# Mutations in a minibinder against a DUF2249 domain-containing protein

The target is a DUF2249 domain-containing protein from Betaproteobacteria.

Target sequence: MTTATIDITVDVRTIAPRDRHPLIFGTFSGLAQDEALLLVNDHDPKPLYYQFQAEHGGKFSWDYLEEGPDVWRVRIGQVTGCCSVCHP

Starting binder sequence: MKVVRRRINLDSLEWEREMEELMEYAENHPEDEIEVTFEAKGSGSFILRMPPLKKGLRARILRNLRKVFRSFLSQ

Here is the predicted structure of the unmutated complex.
Amino acid sequence: MTTATIDITVDVRTIAPRDRHPLIFGTFSGLAQDEALLLVNDHDPKPLYYQFQAEHGGKFSWDYLEEGPDVWRVRIGQVTGCCSVCHP
Amino acid sequence: MKVVRRRINLDSLEWEREMEELMEYAENHPEDEIEVTFEAKGSGSFILRMPPLKKGLRARILRNLRKVFRSFLSQ
Repeated sequence: MTTATIDITVDVRTIAPRDRHPLIFGTFSGLAQDEALLLVNDHDPKPLYYQFQAEHGGKFSWDYLEEGPDVWRVRIGQVTGCCSVCHP
Repeated sequence: MKVVRRRINLDSLEWEREMEELMEYAENHPEDEIEVTFEAKGSGSFILRMPPLKKGLRARILRNLRKVFRSFLSQ
């Protein structure tokens, strides 16, 4: 049975918005294949989603677990590309 | 299993030493959950909760965050 796991929880609700993205990306970069972080934010982190698409398109998962209004929880996971053999 | 709580003040001269100590603690106590709060004057606090996991994961996360913190402090 495959279950979605959360290996690290990252709560950025009390840090300045300008610092949230580097901290989240720093945590994400430490995740291995099939590992995920849970982001806890005080509003919809949609701008972060677009940044993940631009930088990690096809290599991350994004699942809203709670959609406000006060607390937003998003599972962000590492996803291995589907064809690693094609790129030696 | 217990939850081990740490606070690391990024404005302190000791923050890197405290992170190294935390990494060693995590490697030696794989059964413990670790909750660390990083505090930075002028920005606030950042809470990282690391459930009991394979030793290498928590060290990787903390090493990556140390790089981010160094970037903040070198500005």

All structures and effects described here are computed predictions, not measurements, and real binding may differ.

## Arginine in place of Leu57

The modeled complex suggests that arginine in place of Leu57, in the binder's second helix, tightens binding relative to the starting sequence. Leucine lies against the target's acidic Asp7 and Glu35 without offering a countercharge. Arginine forms salt bridges with both and with target Asp34, which probably explains the gain. This becomes the working design.

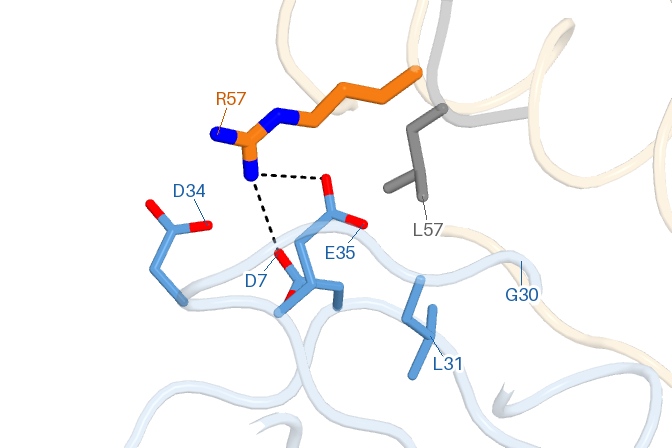
Arginine (orange) in place of binder Leu57 (gray), with target residues including Asp7, Asp34 and Glu35 in blue. Each close-up shows one of several predicted models, with close polar atoms joined by dashes; a bond that most other predictions lack is treated as absent in the text.

## Tyrosine in place of Phe46, glutamine in place of Leu65

With tyrosine in place of Phe46 in the binder's third strand and glutamine in place of Leu65 in its second helix, predicted affinity rises. Tyrosine keeps the ring's contacts with target Val10, Val12 and Leu23, reaches Ile15, and hydrogen-bonds to Thr27 and the Leu23 backbone. Glutamine also bonds to Thr27, which leucine only grazes. Either mutation could be responsible, and both are carried forward.

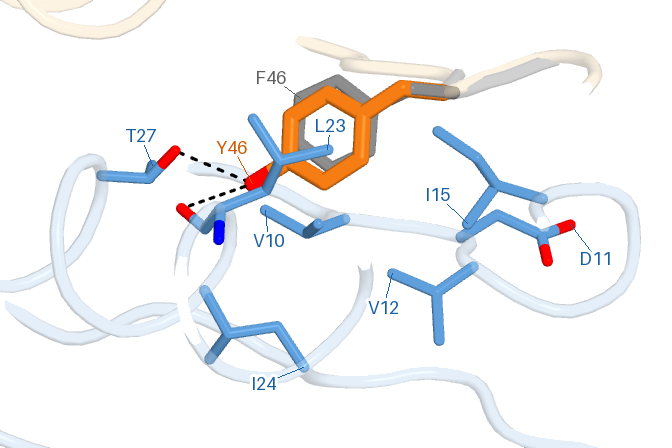
Tyrosine in place of binder Phe46, with target Val10, Val12, Ile15, Leu23 and Thr27.

## Leucine in place of Arg57 and Phe72

Calculations indicate that leucine in place of both Arg57 and Phe72, along the binder's second helix, strongly disfavors complex formation. Leu72 still touches target Asp19 and Leu23, but Leu57 cannot keep the salt bridges to target Asp7 and Glu35. Given the first design, the missing charge likely contributes. The working design stands.

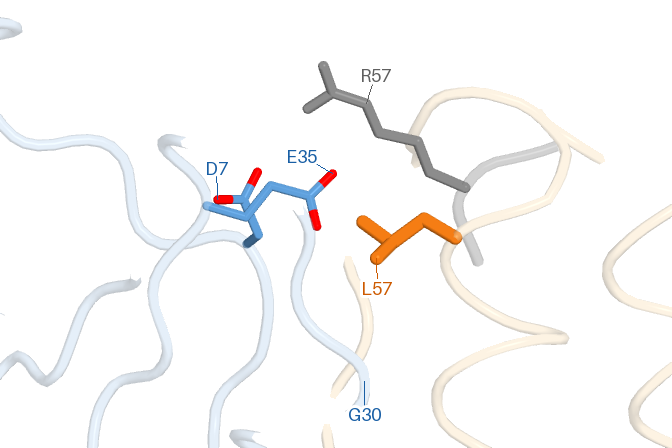
Leucine in place of binder Arg57, with target Asp7, Gly30 and Glu35.

## Leucine in place of Tyr46, isoleucine in place of Phe72

The model suggests that leucine in place of Tyr46 and isoleucine in place of Phe72 leave binding about level with the working design. Leu46 retains target Ile15 and Leu23 but loses Val10, Val12 and tyrosine's hydrogen bonds. Ile72 trades target Asp19 for Pro22 and stays against Leu23. Smaller nonpolar side chains apparently suffice in this pairing, though neither is adopted.

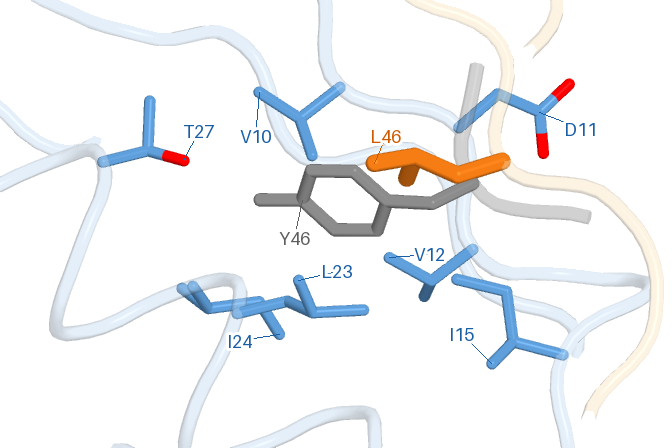
Leucine in place of binder Tyr46, with target Val10, Val12, Ile15 and Leu23.

## Leucine in place of Tyr46 and Arg49

With leucine in place of both Tyr46 and Arg49 in the binder's third strand, expected affinity holds roughly steady. Leu46 touches target Val12 and Ile15, again without tyrosine's hydrogen bonds. Leu49 preserves the backbone pairing with target Thr9 and adds side-chain contact there, perhaps offsetting a loss at position 46. Neither is kept.

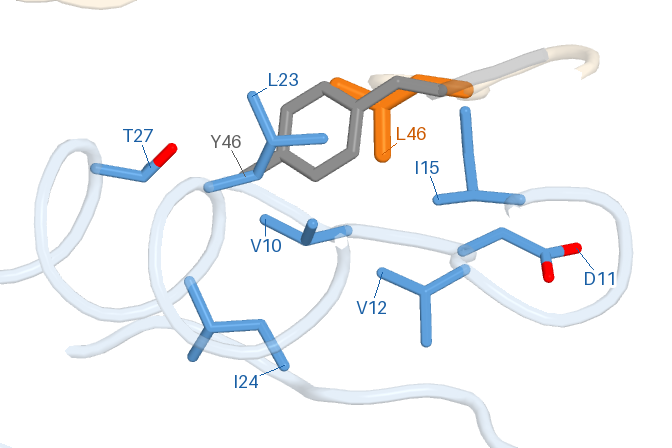
Leucine in place of binder Tyr46, with target Val12, Ile15, Leu23 and Thr27.

## Tyrosine in place of Arg60, leucine in place of Phe72

Tyrosine in place of Arg60 and leucine in place of Phe72, both in the binder's second helix, are calculated to disfavor the complex. Arginine forms a salt bridge with target Glu35 and a hydrogen bond to the Gly30 backbone, whereas tyrosine merely rests against Gly30. Leu72 exchanges target Asp19 for Pro22. The lost polar contacts are a plausible cause, but Leu72 may share the cost. Both are dropped.

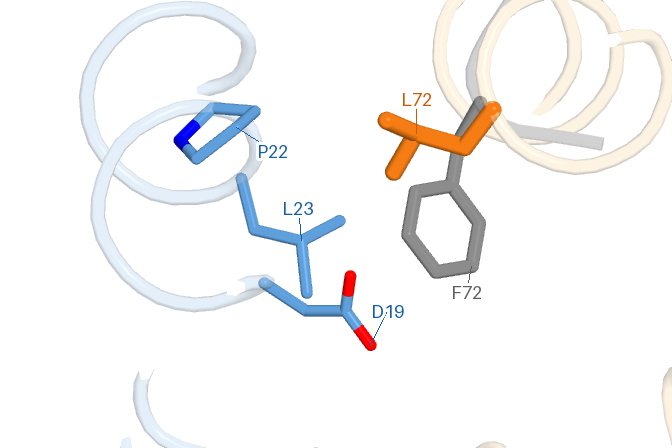
Leucine in place of binder Phe72, with target Asp19, Pro22 and Leu23.

## Phenylalanine in place of Tyr46, leucine in place of Arg49

In the modeled complex, phenylalanine in place of Tyr46 and leucine in place of Arg49 make little difference to binding. The ring still meets target Val10, Val12 and Leu23, and Leu49 lies against target Thr9. The hydroxyl's hydrogen bonds thus seem dispensable here, hinting that binder Gln65 contributes to the earlier gain. The working design is unchanged.

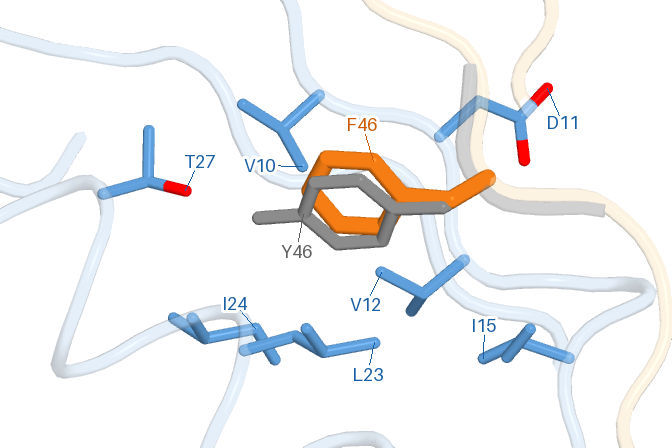
Phenylalanine in place of binder Tyr46, with target Val10, Val12, Leu23 and Thr27.

## Histidine in place of Leu48, lysine in place of Phe72

With histidine in place of Leu48 and lysine in place of Phe72, the binder's predicted affinity falls. His48, on the third strand, keeps leucine's contacts with target Ile8 and Val10. Lys72 stays against target Leu23 and gains a salt bridge to Asp19. The cost of setting polar groups against nonpolar side chains may outweigh that bridge. Neither is retained.

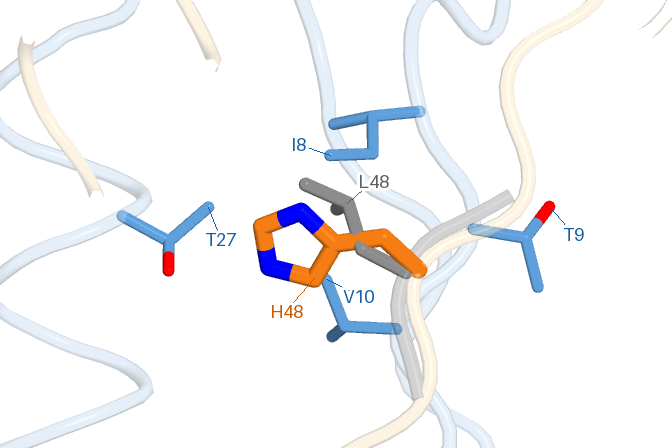
Histidine in place of binder Leu48, with target Ile8, Thr9, Val10 and Thr27.

## Leucine in place of Ser43, aspartate in place of Met50

Calculations indicate that leucine in place of Ser43 and aspartate in place of Met50, at opposite ends of the binder's third strand, heavily disfavor association. Leucine touches target Ile15 and Leu23 but forfeits serine's hydrogen bonds to Ala16 and Asp19. Neighboring backbone bonds to target Thr14, Ile15 and Arg18 also vanish. Aspartate gives up methionine's contact with target Ile8 and only brushes the like-charged Asp7. Both ends probably suffer, and the mutations are discarded.

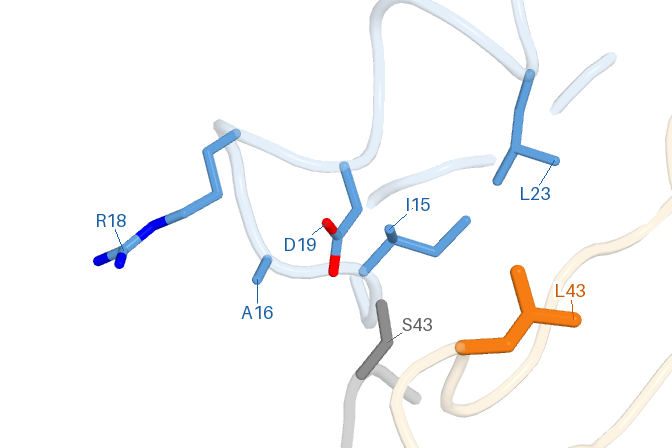
Leucine in place of binder Ser43, with target Ile15, Ala16, Asp19 and Leu23.

## Tryptophan in place of Tyr46, leucine in place of Phe72

The model suggests that tryptophan in place of Tyr46 and leucine in place of Phe72 loosen binding relative to the working design. Tryptophan contacts only target Ile15 and Leu23, while Leu72 shifts from target Asp19 to Pro22. The earlier pairing of Leu46 with Ile72 makes similar contacts without penalty, so contacts alone do not explain this. Tryptophan's bulk or leucine's shape may matter. Neither is kept.

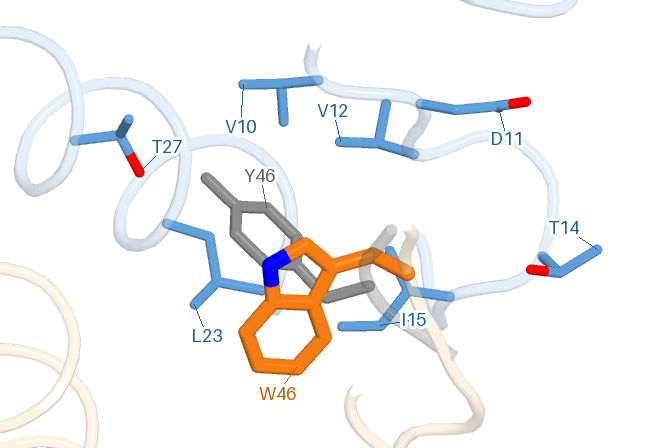
Tryptophan in place of binder Tyr46, with target Val10, Val12, Ile15 and Leu23.

## Proline in place of Ser43, tyrosine in place of Phe72

With proline in place of Ser43 and tyrosine in place of Phe72, the binder's computed affinity drops. Proline has neither a backbone amide hydrogen nor a hydroxyl, and serine's bonds to target Ala16 and Asp19 disappear, along with nearby backbone bonds to Thr14, Ile15 and Arg18. Tyr72 adds its own hydrogen bond to target Asp19, seemingly too little to compensate. The working design stands.

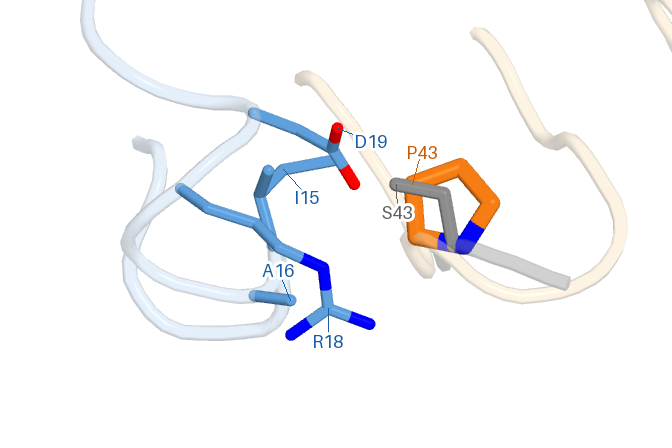
Proline in place of binder Ser43, with target Ile15, Ala16, Arg18 and Asp19.

## Lysine in place of Ala40, threonine in place of Val68

Lysine in place of Ala40 in the binder's second strand and threonine in place of Val68 in its second helix are calculated to favor complex formation. Neither residue at position 40 makes lasting contact with the target. Threonine, similar in shape to valine, stays against target Gly26 and adds a hydrogen bond to its backbone, a possible source of the pair's gain. Both enter the working design.

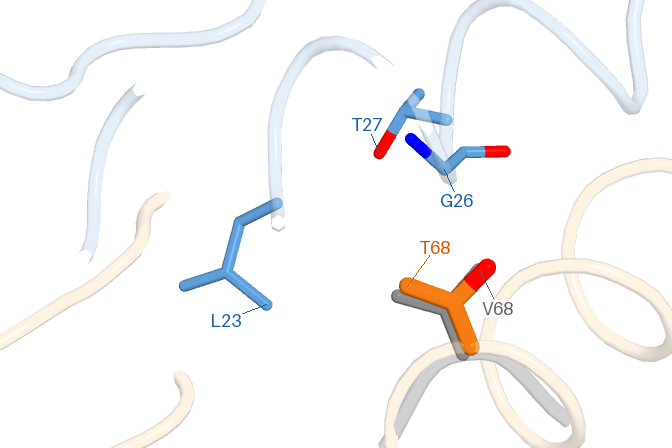
Threonine in place of binder Val68, with target Leu23, Gly26 and Thr27.

## Isoleucine in place of Thr68

The modeled complex suggests that isoleucine in place of binder Thr68 weakens binding. Isoleucine still touches target Gly26, but its side chain cannot hydrogen-bond to the backbone there. This single mutation supports a role for threonine's hydroxyl, although added bulk could also hurt. Thr68 stays.

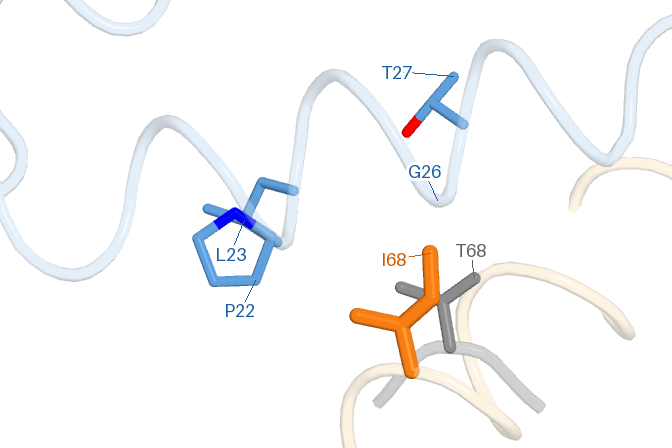
Isoleucine in place of binder Thr68, with target Pro22, Leu23, Gly26 and Thr27.

## Glutamate in place of Arg57, lysine in place of Arg60

With glutamate in place of Arg57 and lysine in place of Arg60, the binder's predicted affinity falls sharply. Glu57 loses the salt bridges to target Asp7 and Glu35 and brings a negative charge close to the latter. Lys60, though positive, only leans against target Gly30, without arginine's hydrogen bond or bridge to Glu35. Repulsion probably compounds the lost attraction. Both arginines remain.

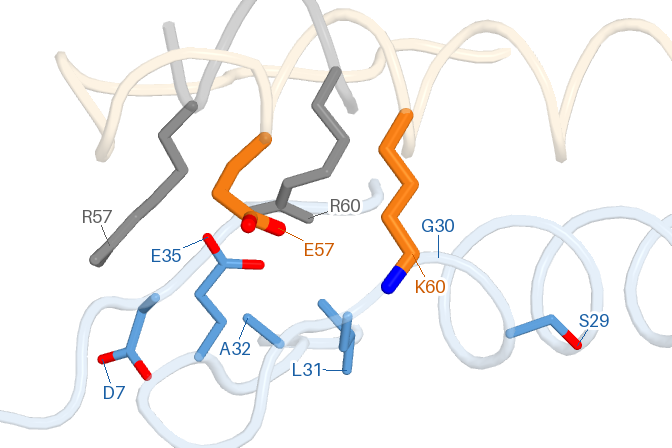
Glutamate and lysine in place of binder Arg57 and Arg60, with target Asp7, Gly30 and Glu35.

## Alanine in place of Pro51, lysine in place of Arg57

Calculations indicate that alanine in place of Pro51, in a binder loop, and lysine in place of Arg57 disfavor the complex. Lysine keeps the salt bridges to target Asp7 and Glu35, and position 51 hardly meets the target either way, so the contacts offer no clear explanation. Proline's rigidity or arginine's broader charged group might matter. Neither mutation is adopted.

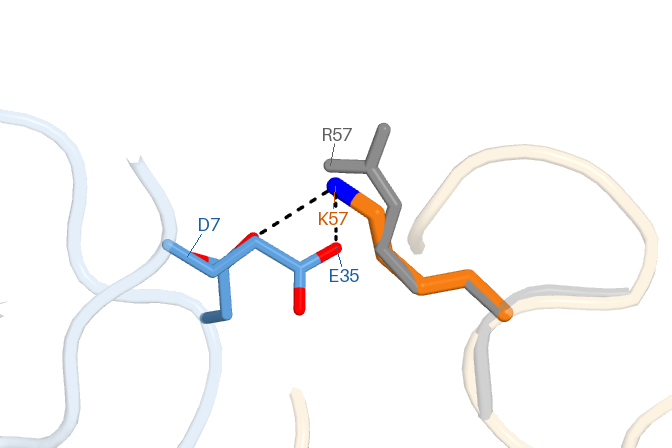
Lysine in place of binder Arg57, with target Asp7 and Glu35.

## Lysine in place of Ser45

The model suggests that lysine in place of Ser45, in the binder's third strand, leaves binding essentially unchanged. Both residues hydrogen-bond to target Thr14 through their backbone, which likely explains the tolerance. Ser45 is retained.

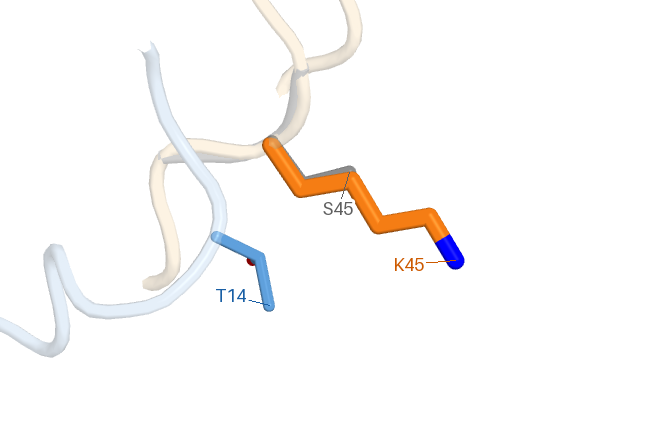
Lysine in place of binder Ser45, with target Thr14.

## The resulting binder and what the predictions favor

The best design overall carries Lys40, Tyr46, Arg57, Gln65 and Thr68, and is predicted to bind far better than the starting sequence.

Final binder sequence: MKVVRRRINLDSLEWEREMEELMEYAENHPEDEIEVTFEKKGSGSYILRMPPLKKGRRARILRNQRKTFRSFLSQ

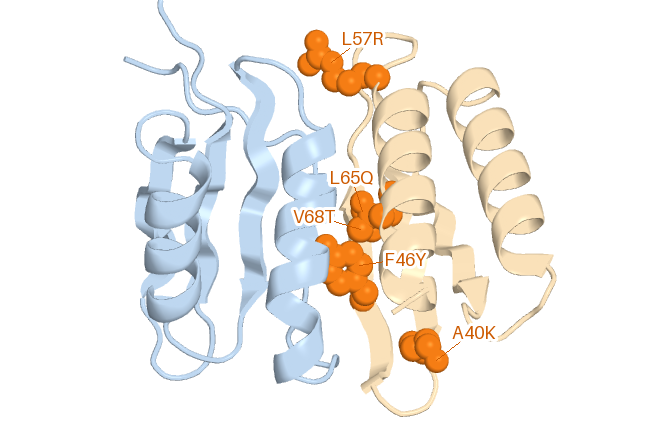
The whole final complex, with the target pale blue, the binder pale orange and side chains that differ from the start as orange spheres.

The predictions favor a binder strand whose positions 43, 45, 47 and 49 pair with the target backbone from Thr9 to Ala16. Serine appears to suit position 43, while 45 and 49 tolerate the substitutions tried. Binder Leu48, Met50 and Phe69 supply nonpolar cover for target Ile8, Val10 and Leu23, helped by Phe72 and by tyrosine, phenylalanine or leucine at 46. Along the binder's helix, the models prefer arginines at 57 and 60 facing the target's acidic patch at Asp7 and Glu35, with glutamine at 65 and threonine at 68 bonding to target Thr27 and Gly26.

The predictions argue against leucine or glutamate at binder position 57 and isoleucine at 68. Leucine or proline at 43, tryptophan at 46, polar residues at 48 or 50, replacements for Pro51 or Arg60, lysine at 57, and leucine, lysine or tyrosine at 72 also warrant caution, although these, like Glu57, appear only in paired mutations, so their individual costs are uncertain.